Sequence edits to a nanobody against the KH-like domain of GTPase Der

The target is the KH-like domain of GTPase Der from Nitratidesulfovibrio vulgaris: VRIPTGQLNRAMEEVITRHQPPVVRRVRPKFYYMTQAESQPPTFVLFVNDADRIQAPYAKYIEKSLRRLFGIEHAPMRVHFRSSH

The starting binder is a nanobody (VHH) of 122 residues: EVQLLESGGGEVQPGGSLRLSCAASGFTGIVIGMSWYRQAPGKQREWVSVIMSDGHTIYAESVKGRFTISRDNAKNTLYLQMSSLRAEDTAVYYCTSVTRSIYDPDIFYDYWGQGTLVTVKP

This is the structural model for those sequences.
Amino acid sequence: VRIPTGQLNRAMEEVITRHQPPVVRRVRPKFYYMTQAESQPPTFVLFVNDADRIQAPYAKYIEKSLRRLFGIEHAPMRVHFRSSH
Amino acid sequence: EVQLLESGGGEVQPGGSLRLSCAASGFTGIVIGMSWYRQAPGKQREWVSVIMSDGHTIYAESVKGRFTISRDNAKNTLYLQMSSLRAEDTAVYYCTSVTRSIYDPDIFYDYWGQGTLVTVKP
Repeated sequence: VRIPTGQLNRAMEEVITRHQPPVVRRVRPKFYYMTQAESQPPTFVLFVNDADRIQAPYAKYIEKSLRRLFGIEHAPMRVHFRSSH
Repeated sequence: EVQLLESGGGEVQPGGSLRLSCAASGFTGIVIGMSWYRQAPGKQREWVSVIMSDGHTIYAESVKGRFTISRDNAKNTLYLQMSSLRAEDTAVYYCTSVTRSIYDPDIFYDYWGQGTLVTVKP
């Protein structure tokens, strides 16, 4: 499955708006961009100001939301968070 | 009509350098990011790098430290400076962009160029 990058970024904005990431060490994570790095399996990368601030419960919320929005409920899917250093 | 036209591909020796260019025209929306992808023979297409509208750049691990993405906003041109090229960098390189509609902020558009071939000779 390959999803257009515009659709990825719309989905990312929608997911973040619905449930903001928690503040960690006085900074709220900021998400800049989303891309699909590979298609087999679908592999998505979300670019953030600091990937170390993305805690496991929030990462799981992101993955679950993306699976629902993209219709990838039961197939392999990878989600990575990368810092923009 | 939006057009992305890649150039600068060619043959190069291992360890060599190339600069790819992508001339962009016809955008009617707000560009949120421009990227390079590549596809080697027999492999799936993979992301290489992105430059965002605020100037942030990010690279795939396989090219980090060797490739530099940049954009000349006055010329509306995206560049990829490739150094220390290896055989595994051989691929068709694609320029891409994502825009947000000025009429409906929930609408995004994707654009792709036709690609330029980079061959690193063994």

The site spans a helical patch on the target (T5, G6, N9, R10, E13) and a strand surface (Y32, Y33, T35, A37, F47, R82), with adjoining loops. In the starting design, the binder's CDR3 meets the helix, CDR2 and framework residues Y37 and W47 cover the strands, and I32 of CDR1 touches both. Numbering is sequential along each chain and follows no antibody scheme. All structures and binding outcomes described here are computed, not measured.

The first design carries S35M in CDR1 and is predicted to diminish binding sharply relative to the start. The serine only grazes target Y33, and with methionine the binder has no reliable placement. The longer side chain may lack room, although no new contacts are available to confirm this.

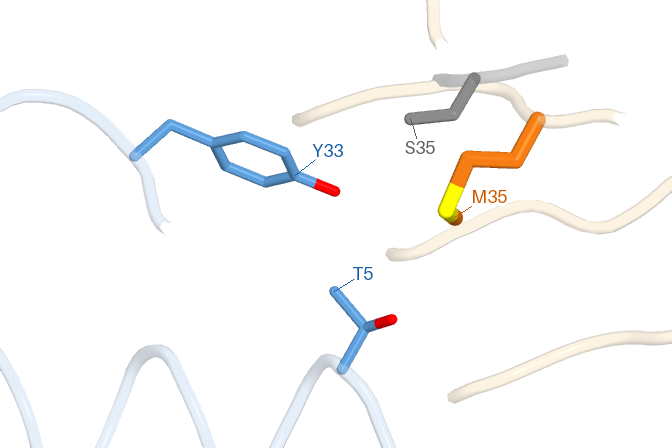
S35M is shown near target T5 and Y33, with the old side chain in gray, the new one in orange and target residues in blue. Here and below, any dashes link polar atoms that lie close in one sampled model; the text goes by what most predictions agree on, which may be fewer bonds.

G33D, also in CDR1, is predicted to diminish binding greatly. Binder G33 lies at the edge of contact with target Y33, and the aspartate variant cannot be placed with confidence. A charged side chain may be hard to accommodate beside that ring. The starting design is retained.

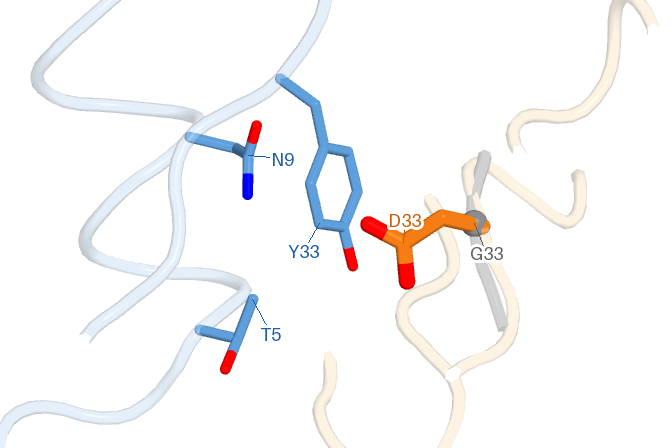
G33D is laid onto the earlier design's pose, beside target T5, N9 and Y33.

The CDR2 pair I58F/Y59K is predicted to boost binding greatly. Binder I58 packs against target F47 and S84, whereas F58 packs against F47 and S83. Position 59 keeps its backbone hydrogen bond to target R82. Aromatic packing on target F47 is a plausible source of the gain, but neither edit is tested alone. Both are carried forward in the best design so far.

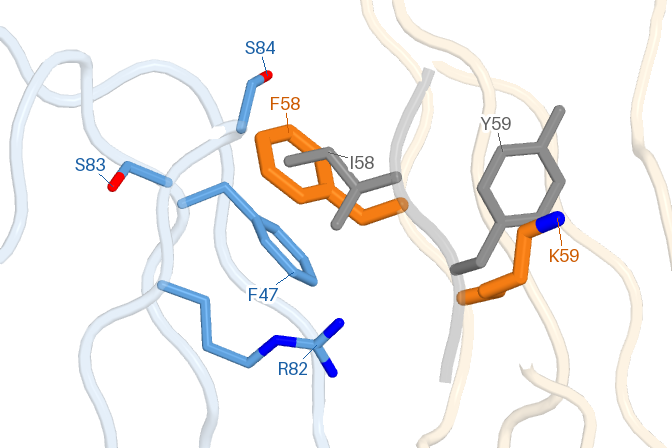
I58F/Y59K is shown with target F47, R82, S83 and S84.

Combining edits in CDR1 and CDR3, I32W/R100M is predicted to diminish binding severely. Binder I32 rests against target N9 and Y33, and R100 forms a salt bridge with target E13. The variant has no dependable pose, so added bulk, lost charge pairing or both could be responsible. Neither edit is kept.

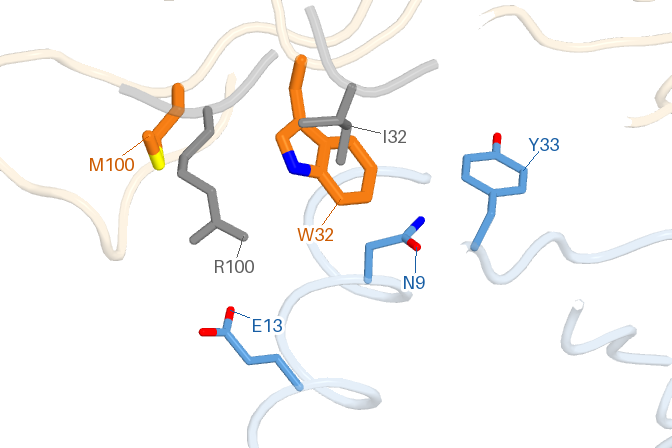
I32W/R100M is shown with target N9, E13 and Y33.

F108L in CDR3 is predicted to diminish binding and is set aside. Leucine lies against target G6, N9 and R10 as phenylalanine does, but may cover this stretch of helix less fully. Elsewhere, binder I32 loses its packing on target N9, and binder Q44 its hydrogen bond to the backbone of target Q40.

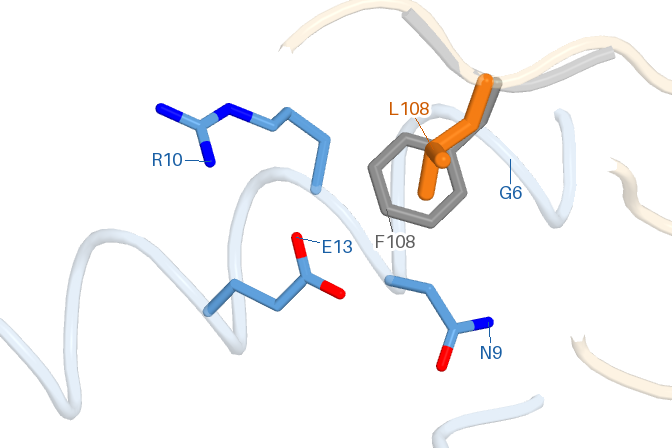
F108L appears beside target G6, N9, R10 and E13.

M52L in CDR2 is predicted to boost binding. Both side chains pack against target Y32 and Y33, while binder Q44 gives up packing on target E38 and hydrogen bonds to the S39 and Q40 backbone for packing on Q40. These contacts do not readily explain the gain, though the less flexible leucine may fit the tyrosines at a lower entropic cost. The edit joins the best design so far.

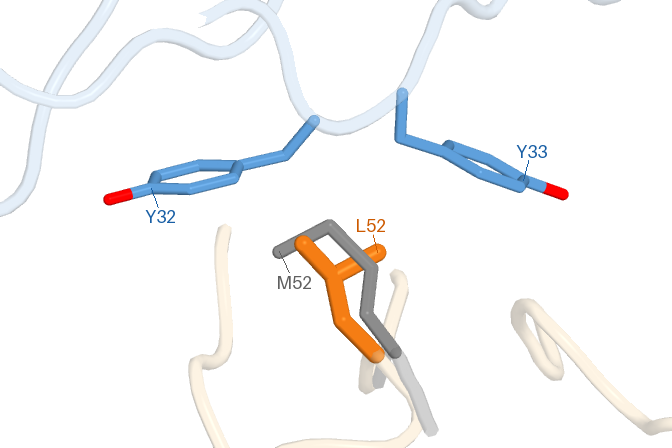
M52L appears beside target Y32 and Y33.

With Y109S in CDR3, predicted binding is essentially unchanged. Neither residue holds a steady contact with the target. Binder Q44 regains hydrogen bonds to the backbone of target S39 and Q40, and binder F58 reaches target S84, without evident benefit. Y109 is retained.

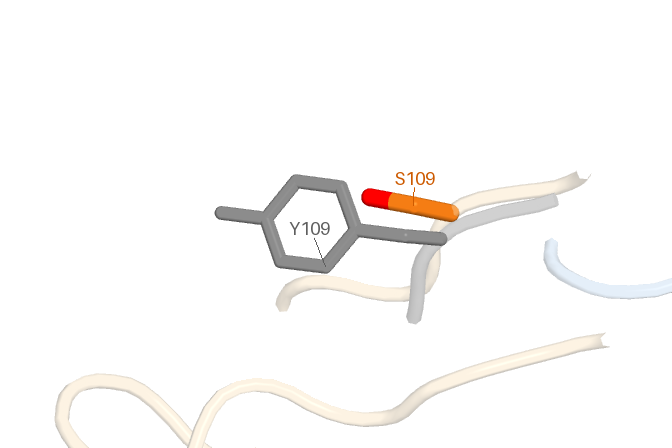
Y109S is shown with no target residue close enough to draw.

The next design, S53R/H56R in CDR2, is predicted to boost binding. Binder H56 only brushes target S84, whereas R56 packs against target Y32 and hydrogen bonds to it. Position 53 makes no lasting contact before or after. Arginine's reach and flat, hydrogen-donating end suit a tyrosine, which suggests R56 as the contributor without isolating it. This becomes the best design so far.

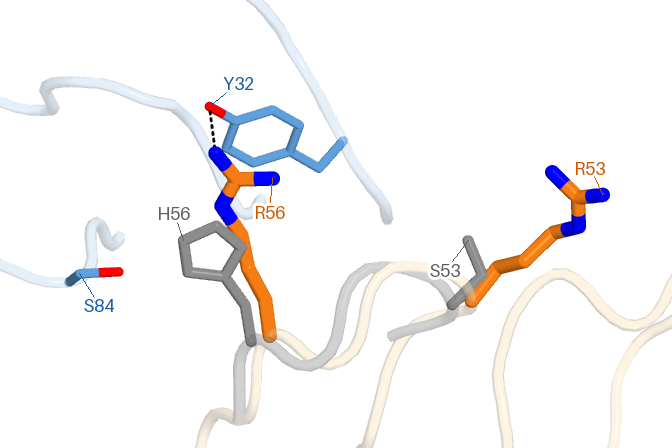
S53R/H56R is shown with target Y32 and S84.

R56F/D106E, spanning CDR2 and CDR3, is predicted to diminish binding substantially. F56 leaves target Y32 for S84 and H85, and the pose shifts. Binder E106 makes a backbone hydrogen bond to target R10, which D106 hardly reaches. Losing the Y32 interaction may outweigh that addition, but the edits cannot be separated, and both are dropped.

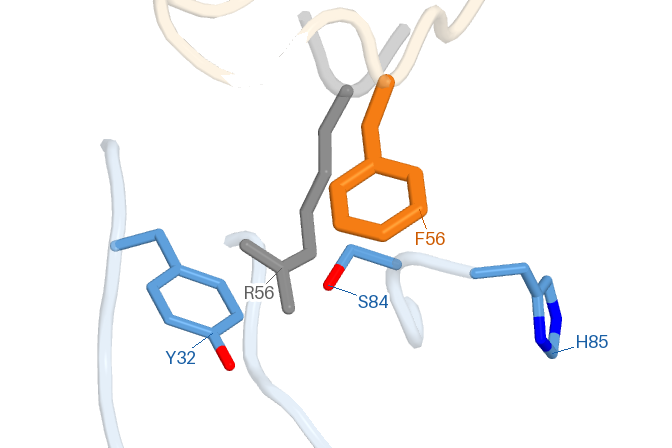
R56F is shown with target Y32, S84 and H85.

F58G/F108L is predicted to diminish binding relative to the best design so far. Binder F58 packs against target F47, S83 and S84, while glycine keeps only a glancing contact with F47. L108 still meets target G6, N9 and R10. Because F108L is already unfavorable alone in an earlier design, the cost of removing the ring at 58 is unclear. Both phenylalanines stay.

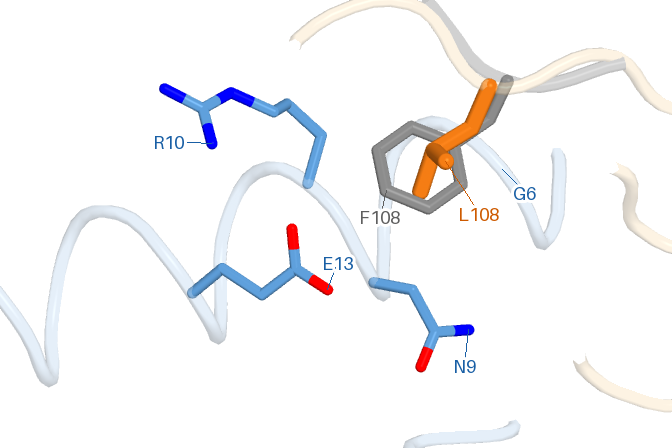
F108L is drawn with target G6, N9, R10 and E13.

A design with R56H/D110N is predicted to diminish binding strongly and is not kept. Histidine gives up target Y32 and only skims S84. In CDR3, N110 preserves the hydrogen bonds to the backbone of target T5 and G6 but loses the packing on P4 and T5. Aspartate's negative charge may better suit the start of this helix, although the change at 56 confounds that reading.

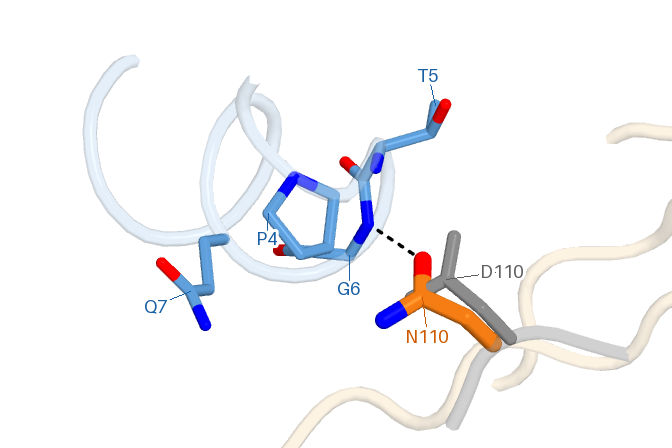
D110N is drawn with target P4, T5, G6 and Q7.

G33S/R56S is predicted to diminish binding by a wide margin. The binder adopts a different pose, in which S33 hydrogen bonds to target Y33 and S56 lies against target T5 instead of Y32. The new hydrogen bond thus belongs to a rearranged interface and cannot be read as an addition to the old one. Both edits are discarded.

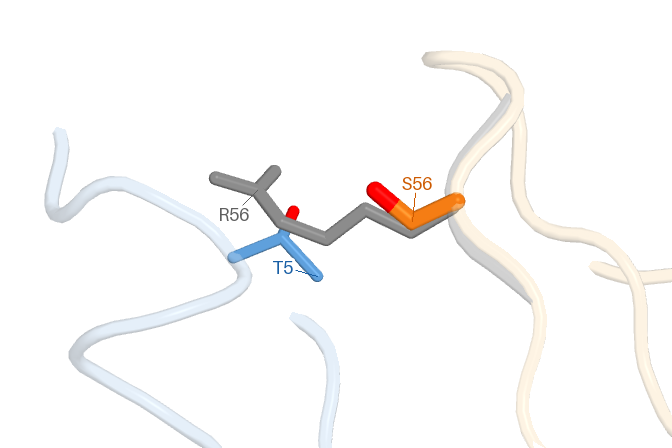
R56S is shown near target T5, with the old binder laid onto the new pose.

On its own, G33Y is predicted to diminish binding sharply. The new binder tyrosine hydrogen bonds to target N9 and packs against target N9 and Y33. However, binder I32 loses those same partners, and K59 loses its backbone hydrogen bond to target R82. The ring appears to displace its neighbor, and glycine is retained.

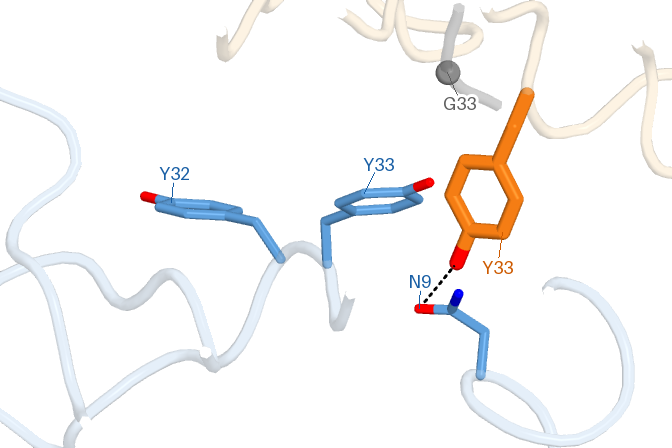
Binder edit G33Y is shown with target N9, Y32 and Y33.

In CDR2, L52N/R56K is predicted to diminish binding greatly. Asparagine scarcely contacts target Y32 and Y33, where leucine packs, and lysine stays against Y32 without arginine's hydrogen bond. The backbone pairing of binder W47 with target A37 is also lost. A polar residue at 52 probably suits the aromatic patch poorly, though either edit may contribute. Neither is carried forward.

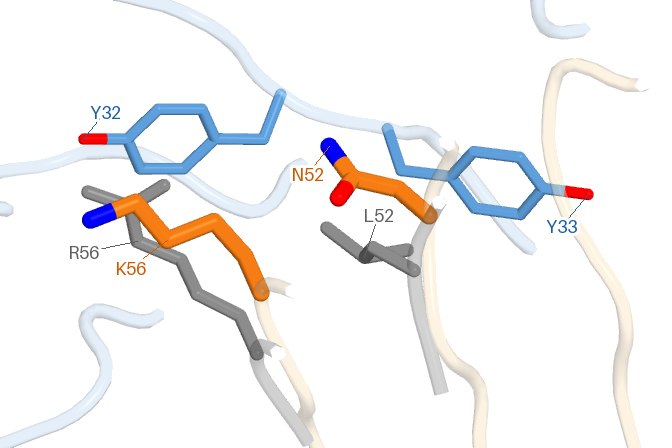
L52N/R56K appears beside target Y32 and Y33.

L52A/F58I is predicted to diminish binding heavily. Alanine has no stable target contact, leaving target Y32 and Y33 without the leucine. Binder I58 packs against target F47, R82 and S84, compared with F47, S83 and S84 for phenylalanine. The result is consistent with a need for nonpolar bulk over the strands, and the best design so far is unchanged.

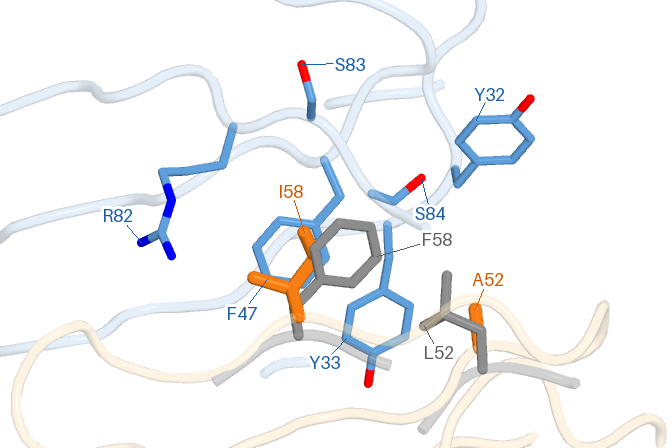
L52A/F58I is shown with target Y32, Y33, F47, R82, S83 and S84.

At the base of CDR3, V98Y is predicted to diminish binding severely. Valine sits against target T5, whereas the tyrosine variant yields no trustworthy pose. The space may be too small for a large ring, and the edit is dropped.

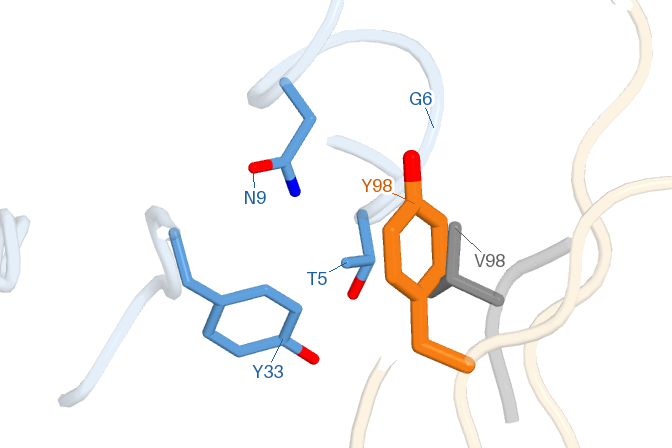
V98Y is drawn with target T5, G6, N9 and Y33.

V98H is predicted to diminish binding, though less than tyrosine does. Histidine keeps the packing on target T5 and adds a hydrogen bond to it, and binder F58 gains target Y32 and Y33. However, binder I32 loses target N9 and Y33, and the hydrogen bond from binder Y37 moves from target T35 to the Q36 backbone. Even this smaller ring seems to disturb its surroundings, so valine stays.

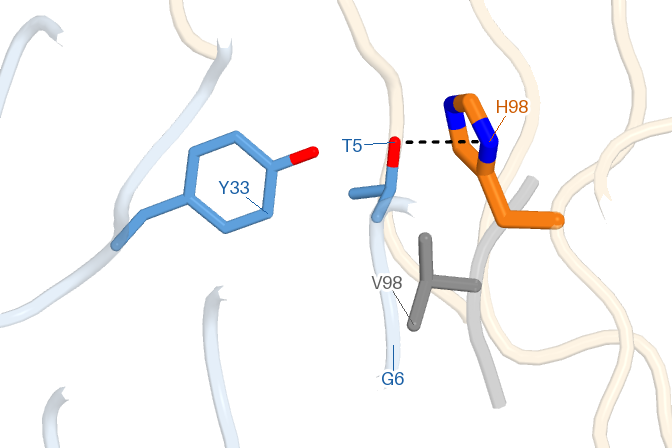
V98H is drawn with target T5, G6 and Y33.

The best design overall carries M52L/S53R/H56R/I58F/Y59K, has a confidently modelled interface and is predicted to bind far better than the start: EVQLLESGGGEVQPGGSLRLSCAASGFTGIVIGMSWYRQAPGKQREWVSVILRDGRTFKAESVKGRFTISRDNAKNTLYLQMSSLRAEDTAVYYCTSVTRSIYDPDIFYDYWGQGTLVTVKP

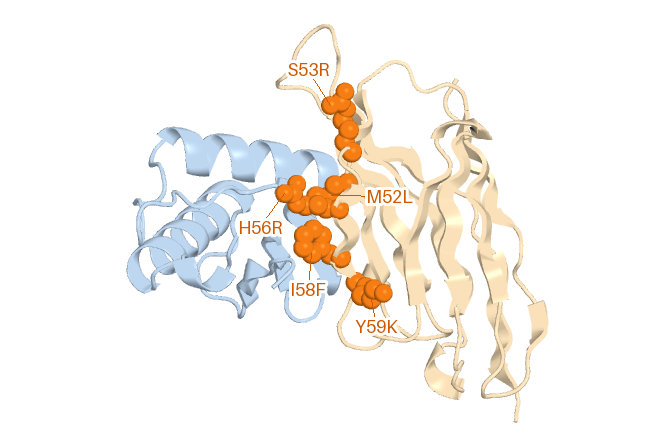
The final complex shows the target in pale blue and the binder in pale orange, with side chains that differ from the start as orange spheres.

Against the target's strands, the predictions favor a CDR2 that covers the aromatic residues: leucine at binder position 52 on target Y32 and Y33, arginine at 56 packing and hydrogen bonding with Y32, and phenylalanine at 58 on F47. Only the leucine's benefit is isolated, and the contributions of binder R53 and K59 are unresolved. Binder Y37, Q44, W47 and V50 also contact the target, but no design varies them.

Against the helix, the predictions favor compact valine at binder position 98 and phenylalanine over leucine at 108. Paired edits suggest also keeping binder I32 on target N9 and Y33, positive R100 opposite target E13, and negative D110 at the helix start. They disfavor replacing binder G33, placing methionine at 35 or rings at 98, and, again from paired edits, small or polar residues at 52. A new hydrogen bond brings no predicted gain in the designs where established packing is displaced along with it.